Designing an antibody Fv against a helix-turn-helix regulator

A phenylalanine stands out on a helix of the target, a helix-turn-helix transcriptional regulator from unclassified Adlercreutzia, with a lysine one turn away and several arginines nearby.

Target sequence: MEERRLIGSRIAFARKAAQLNQAELGREIGVSGQTISNWETARYVPSASDVVALSKTLHCSSDFLLGLSDSFTFTQRNRSSHLR

Starting antibody Fv: VH: EVQLVQSGAEVKKPGSSVKVSCKASGYTFTEYFMHWVRQAPGQGLEWIGYIFPLVGFPKYAQKFQGRVTLTSDKSTSTAYMELSSLRSEDTAVYYCAREGQGEEALDVWGQGTTVTVSS VL: DIQMTQSPSSLSASVGDRVTITCRASEHIDKYLSWYQQKPGKVPKLLIYNAKSLAEGVPSRFSGSGSGTDFTLTISSLQPEDVATYYCQHSYNLPYTFGQGTRLEIK

The predicted pose of the binder on its target:
Amino acid sequence: MEERRLIGSRIAFARKAAQLNQAELGREIGVSGQTISNWETARYVPSASDVVALSKTLHCSSDFLLGLSDSFTFTQRNRSSHLR
Amino acid sequence: EVQLVQSGAEVKKPGSSVKVSCKASGYTFTEYFMHWVRQAPGQGLEWIGYIFPLVGFPKYAQKFQGRVTLTSDKSTSTAYMELSSLRSEDTAVYYCAREGQGEEALDVWGQGTTVTVSS
Amino acid sequence: DIQMTQSPSSLSASVGDRVTITCRASEHIDKYLSWYQQKPGKVPKLLIYNAKSLAEGVPSRFSGSGSGTDFTLTISSLQPEDVATYYCQHSYNLPYTFGQGTRLEIK
């Protein structure tokens, strides 16, 4: 339950940082806006493949999304996460 | 249980700045967006901006861009709104409000801080 | 910026009446609309989010409907404690603007 809430909040943050509403994000990764809402409210947990899609689309590490890191310095847009 | 407690009323002169605090308790402060909203006397609600305390990352309504600064202190679970170059039309009650997780809506509100700008 | 226009600006109704308040967005906002109640001298309280979802602890006489640009808050049977100003707010994109408010009084 606590881990679900954390994952949900990280999705919401990363989505807003990318300037997407839930419907727009859903369209980008091939799920409904309601599915995004269900993840963000912690009603359901995204699958591993969903987390991969979120990470790629939102330019955000899966570690941040899963709460394994609090660092939001990763960005695939700059492709800087693997240069070090 | 979940509470947002704001700093006390302020009386300011035009051209000065004000910094309002909002102390959160009863929930994980860093994992919820915190919004700021104001209400001038006898008027409606006006959205100022929000911040995600874990990362910072403030966003502002264009009207306030350049005059407002939203910050937070994770160690004290406190959000701050600073408004500079105050004018009489900035006289209002200023609220902090938490965005409910996944709701895109403000589910917990602070008690409000009255800021009066007068010469 | 998306403008939110509420109708009516104010109204009076009797206890037991069905009350309808509308909110119109200047652009399509899907379901990203919330409703707030502000009783005299009190802070705002969330009633409805995502156009239709009832917030925790809100009486079932409150309901929301609509999508796109036209939204409605309904009080099925007005109670004395429902005297308040009601605000809509969108969360479709920044900025998250509020409607101008609808003041509800008891006749």

Every structure and outcome here is computed rather than measured, with each mutation judged by its predicted interface. Numbering is sequential along each chain. Binder residues carry the prefix VH or VL, and residues without one belong to the target. Each variant is made from, and compared with, the best design so far, called the working design.

VH Glu31 touches Leu6, hydrogen-bonds to Ser9 and forms a salt bridge with Arg10, while VL Tyr96 grazes Lys16. Does VH Glu31Met/VL Tyr96Trp gain or lose affinity? It gains predicted affinity and becomes the working design. VH Met31 lies against Arg5, Leu6 and Ser9, its backbone bonding to Ser9, and VL Trp96 still only grazes Lys16. VH Phe33 picks up Ala12, while VH Val55 leaves Phe64 and Phe72. Nonpolar packing may repay the lost salt bridge, though neither mutation is tested alone.

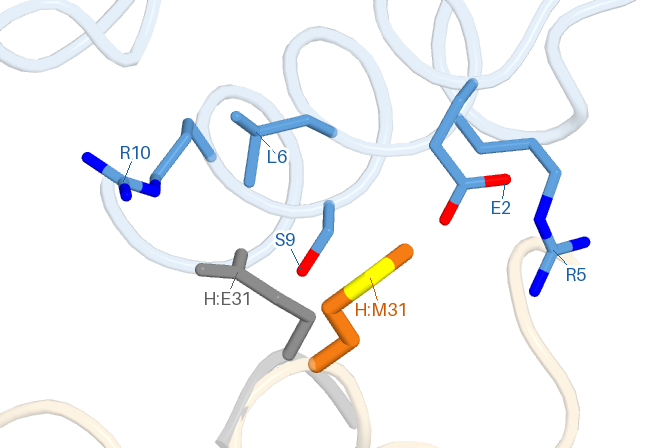
VH Glu31Met, with the old side chain gray, the new one orange, and target Glu2, Arg5, Leu6, Ser9 and Arg10 blue. In every panel, a dashed line is a polar contact in that particular model; some don't hold up in repeat predictions, and the text doesn't count them.

VH Phe52 rests on Phe13, and VH Gly102 brushes Gln22, Ser37, Glu40 and Thr41. Does VH Phe52Leu/Gly102His give the target a stronger partner? No, a far weaker one is predicted. No reliable binding arrangement emerges, so contacts cannot tell us whether the lost aromatic ring or the added bulk is responsible.

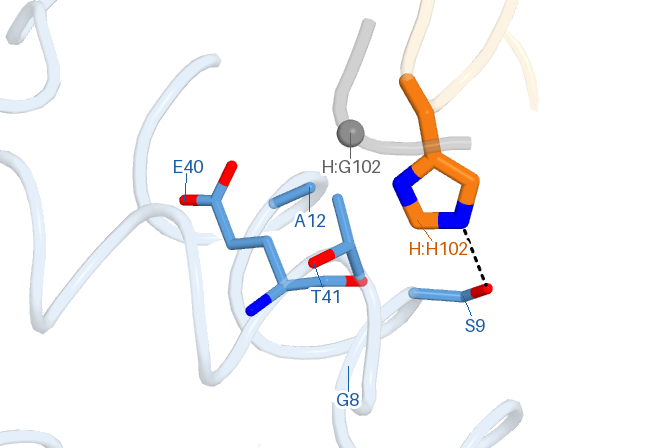
VH Gly102His beside target Gly8, Ser9, Ala12, Glu40 and Thr41.

VH Tyr50 lies against Lys16, near VH Phe52 on Phe13. Does VH Tyr50Arg/Phe52Leu compromise binding? Yes, predicted binding is severely compromised, and the antibody's placement is uncertain. Arginine could repel Lys16, but VH Phe52Leu, shared with the previous variant, is also a suspect.

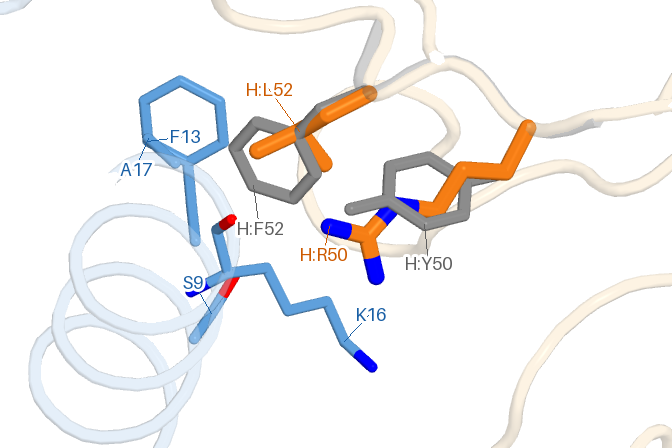
VH Tyr50Arg/Phe52Leu, overlaid on the working design's pose, with target Ser9, Phe13, Lys16 and Ala17.

VH Met31 covers Arg5, Leu6 and Ser9, and VH Glu99 forms a salt bridge with Lys16. Does VH Met31Tyr/Glu99Tyr sacrifice binding strength? Yes, a great deal of predicted strength is sacrificed. The modelled complex is too uncertain to read, but losing a charge partner for Lys16 and crowding in large rings are both plausible costs.

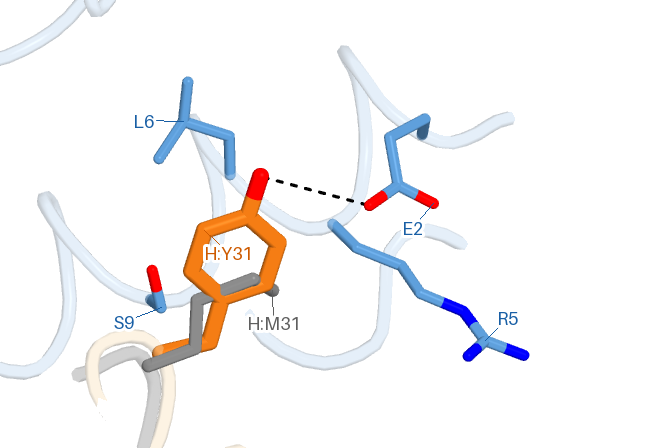
VH Met31Tyr near target Glu2, Arg5, Leu6 and Ser9.

VH Gln101 hydrogen-bonds to the Arg5 backbone and to Glu40. Does VH Gln101His gain or lose affinity? It loses predicted affinity. The histidine leans on Arg5 and Ser9 without those bonds, and VH Met31 loses its hold on Ser9. Glutamine's flexible amide probably reaches partners that the stiffer ring cannot.

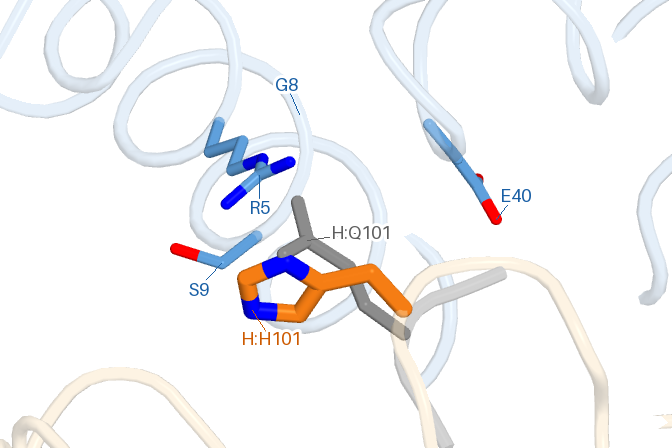
VH Gln101His among target Arg5, Gly8, Ser9 and Glu40.

VH Val55 touches Phe13, VH Gln101 bonds to Arg5 and Glu40, and VH Glu104 forms salt bridges with Arg15 and Lys16. Would VH Val55Ile/Gln101Tyr/Glu104Asp make a stronger partner? No, a much weaker one is predicted, with no dependable placement. Tyrosine gives up the amide, and the shorter aspartate may fall short of the positive charges, but the effects cannot be separated.

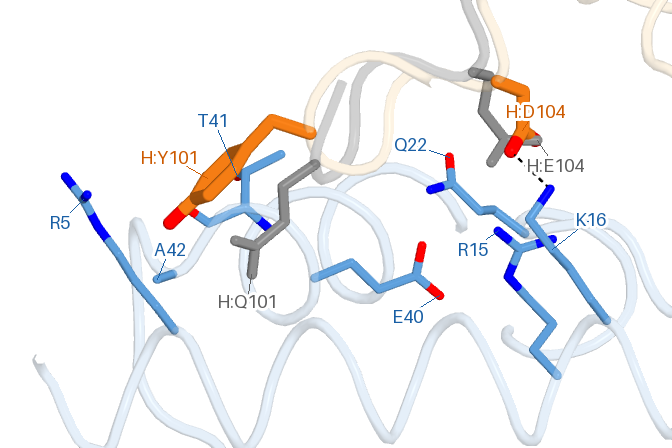
VH Gln101Tyr/Glu104Asp with target Arg5, Arg15, Lys16, Gln22 and Glu40.

VH Phe52 meets the ring of Phe13. Does VH Phe52Val alone compromise binding? Yes, predicted binding suffers greatly, and no trustworthy complex remains. A small branched side chain probably cannot replace the ring's broad contact, a reading that also fits both variants containing VH Phe52Leu.

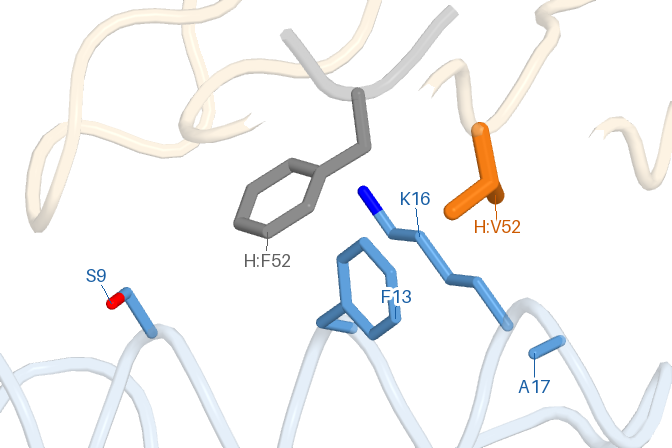
VH Phe52Val facing target Ser9, Phe13, Lys16 and Ala17.

VH Phe57 contacts Phe13, Ala17 and Phe72, while VL Tyr32 touches Gln22 and bonds to the Ala23 backbone. Does VH Phe57Ser/VL Tyr32Leu sacrifice binding strength? Yes, computed strength falls. VH Ser57 keeps only Phe13, VL Leu32 touches Asn21, and VL Lys31 loses its hydrogen bond to Gln34. Thinner cover around Phe13 is one possible cause, though either mutation could contribute.

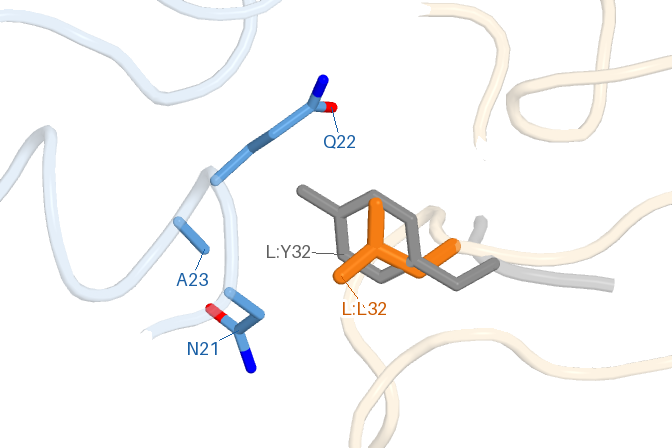
VL Tyr32Leu beside target Asn21, Gln22 and Ala23.

VH Gly102 skims Gln22, Ser37, Glu40 and Thr41, and VH Glu104 pairs with Arg15 and Lys16. Does VH Gly102Ser/Glu104Asp gain or lose affinity? It loses heavily in predicted affinity, leaving no reliable contacts to inspect. Both mutations look mild, but this loop may need glycine's flexibility, glutamate's reach, or both.

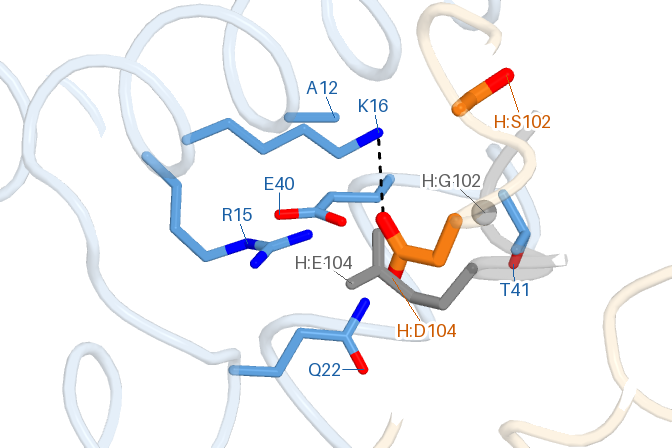
VH Gly102Ser/Glu104Asp near target Arg15, Lys16, Gln22, Glu40 and Thr41.

VH Pro58 has no lasting target contact, VL Lys31 bonds to Gln34, and VL Tyr32 meets Gln22 and Ala23. Does VH Pro58Thr/VL Lys31Ser/VL Tyr32Thr give the target a stronger partner? Yes, it is predicted to be stronger, and all three mutations are carried forward. None of the new residues steadily touches the target, so contacts do not explain the gain. The old VL interactions appear dispensable in this combination.

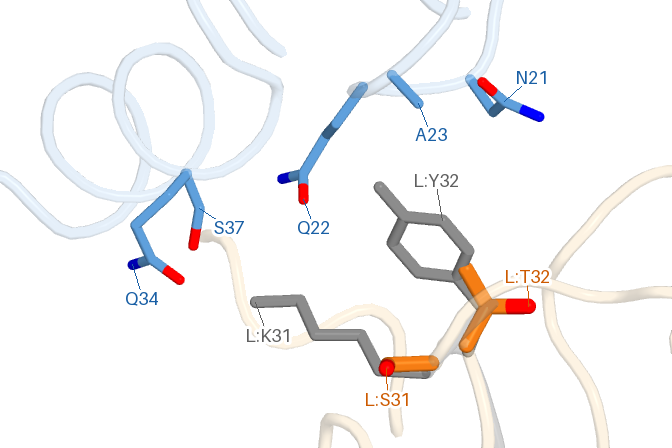
VL Lys31Ser/Tyr32Thr with target Asn21, Gln22, Ala23, Gln34 and Ser37.

VH Glu103 makes no consistent contact with the target. Does VH Glu103Leu compromise binding? It doesn't; it strengthens predicted binding and joins the working design. The leucine only grazes Thr41, and VH Gln101 stops packing against Arg5, so new packing hardly accounts for the gain. Removing a negative charge from a loop near Glu40 may help.

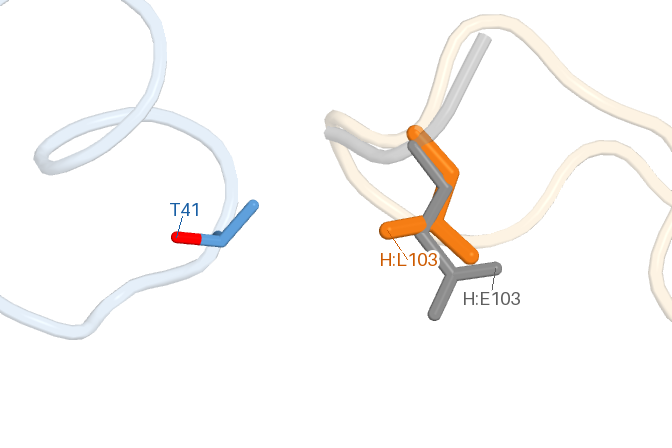
VH Glu103Leu next to target Thr41.

VH Val55 rests on Phe13, and VH Leu103 just reaches Thr41. Does VH Val55Ala/Leu103Met sacrifice binding strength? Yes, modelled strength drops. The alanine still touches Phe13, the methionine finds no steady partner, and VH Gln101 packs against Arg5 again. Neither mutation alters charge, so side-chain size or shape probably matters at one or both positions.

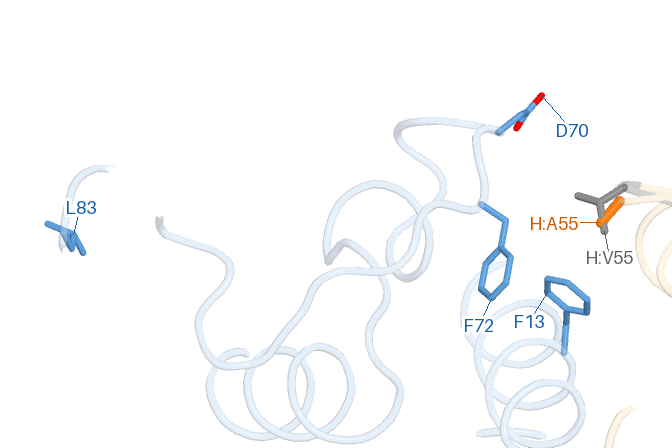
VH Val55Ala with target Phe13, Asp70, Phe72 and Leu83.

VH Val55 sits against Phe13, and the VH Gly102 backbone now hydrogen-bonds to Gln22. Does VH Val55Trp/Gly102Asn gain or lose affinity? It loses predicted affinity by a wide margin, and the antibody has no convincing position. Both replacements are larger, so crowding at either site is possible.

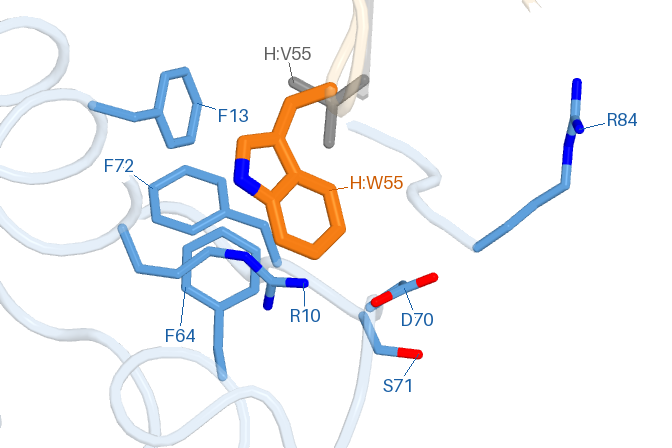
VH Val55Trp, overlaid on the working design's pose, with target Arg10, Phe13, Phe64, Asp70 and Phe72.

VH Tyr32 hydrogen-bonds to Arg5, VH Phe33 spans Ala12, Phe13 and Lys16, and VH Phe57 covers Phe13 and Ala17. Would VH Tyr32Ala/Phe33Ile/Phe57Ala be a stronger partner? No, it is expected to be far weaker, and its docking is unresolved. Removing these rings together probably strips away much of the surface that fits the target helix.

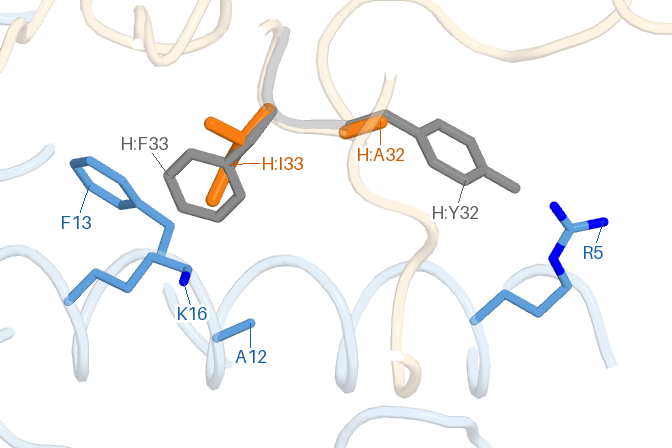
VH Tyr32Ala/Phe33Ile, overlaid on the working design's pose, with target Arg5, Ala12, Phe13 and Lys16.

VH Leu54 nestles against Arg10 and Phe64. Does VH Leu54Tyr compromise binding? Yes, predicted binding is compromised. The tyrosine touches and hydrogen-bonds to Arg10 and Asp70, but leaves Phe64. Polar bonds must compete with water, and these may be worth less than the lost nonpolar contact.

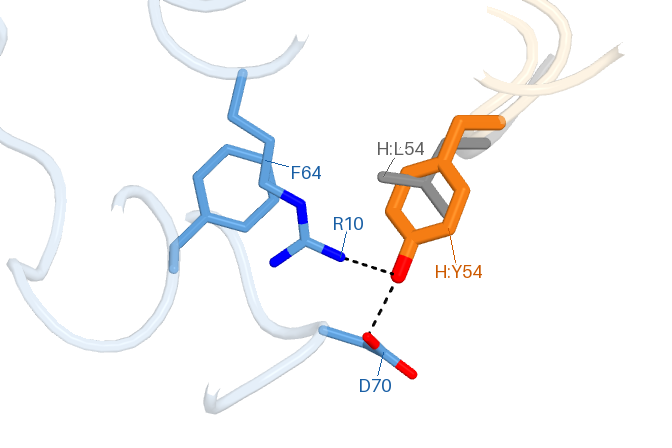
VH Leu54Tyr beside target Arg10, Phe64 and Asp70.

VH Phe33 lies across Ala12, Phe13 and Lys16, while VH Gly102 bonds through its backbone to Gln22. Does VH Phe33Met/Gly102Ser sacrifice binding strength? Yes, computed strength falls sharply. The methionine keeps Phe13 and Lys16 but misses Ala12, and the serine touches Thr41 without the Gln22 bond. VH Glu104 gains packing against Lys16, but VH Tyr50 loses it, and VH Met31 parts from Ser9. The fit seems to shift broadly, and either mutation could be the cause.

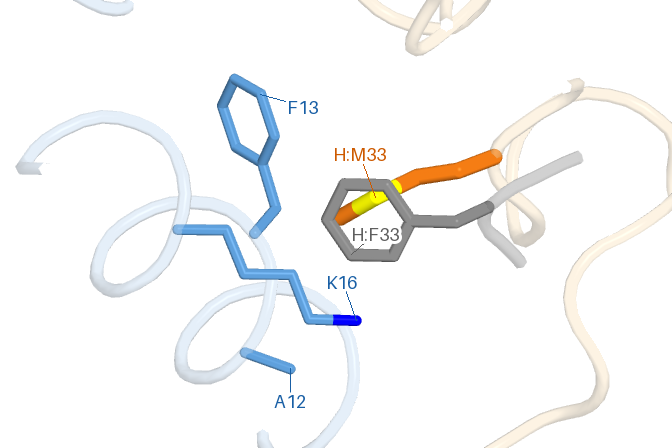
VH Phe33Met facing target Ala12, Phe13 and Lys16.

The best design overall combines VH Glu31Met/Pro58Thr/Glu103Leu with VL Lys31Ser/Tyr32Thr/Tyr96Trp. It is predicted to bind far better than the start, and its interface is modelled with confidence.

Final sequences: VH: EVQLVQSGAEVKKPGSSVKVSCKASGYTFTMYFMHWVRQAPGQGLEWIGYIFPLVGFTKYAQKFQGRVTLTSDKSTSTAYMELSSLRSEDTAVYYCAREGQGLEALDVWGQGTTVTVSS VL: DIQMTQSPSSLSASVGDRVTITCRASEHIDSTLSWYQQKPGKVPKLLIYNAKSLAEGVPSRFSGSGSGTDFTLTISSLQPEDVATYYCQHSYNLPWTFGQGTRLEIK

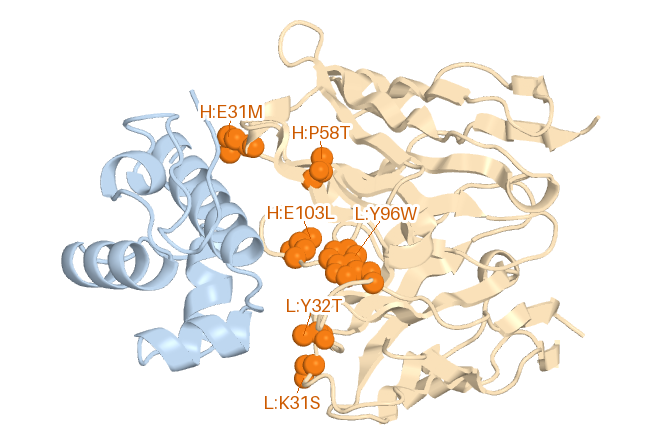
The whole final complex, with the target pale blue, the binder pale orange, and side chains that differ from the start as orange spheres.

The predictions favor a binder that surrounds Phe13 with aromatic rings at VH 33, 52 and 57, with the clearest evidence for VH Phe52. Medium-sized aliphatic residues complete the patch: VH Val55 on Phe13 and VH Leu54 on Arg10 and Phe64. The favored design also keeps VH Tyr50 and VH Glu99 on Lys16, and VH Glu104 on Arg15 and Lys16, although none of these three is tested alone.

Around that core, the predictions favor methionine at VH 31 along Arg5, Leu6 and Ser9, a hydrogen-bonding glutamine at VH 101, glycine at VH 102, and leucine over glutamate at VH 103. VL supplies little direct contact beyond the backbone bond from VL Tyr92 to Asn21, and small polar residues serve at VL 31 and 32. The predictions argue against shrinking the central rings, putting tyrosine at VH 54 or putting histidine at VH 101. On the evidence of combined mutations only, they also discourage replacing the salt-bridging glutamates or adding a side chain at VH 102.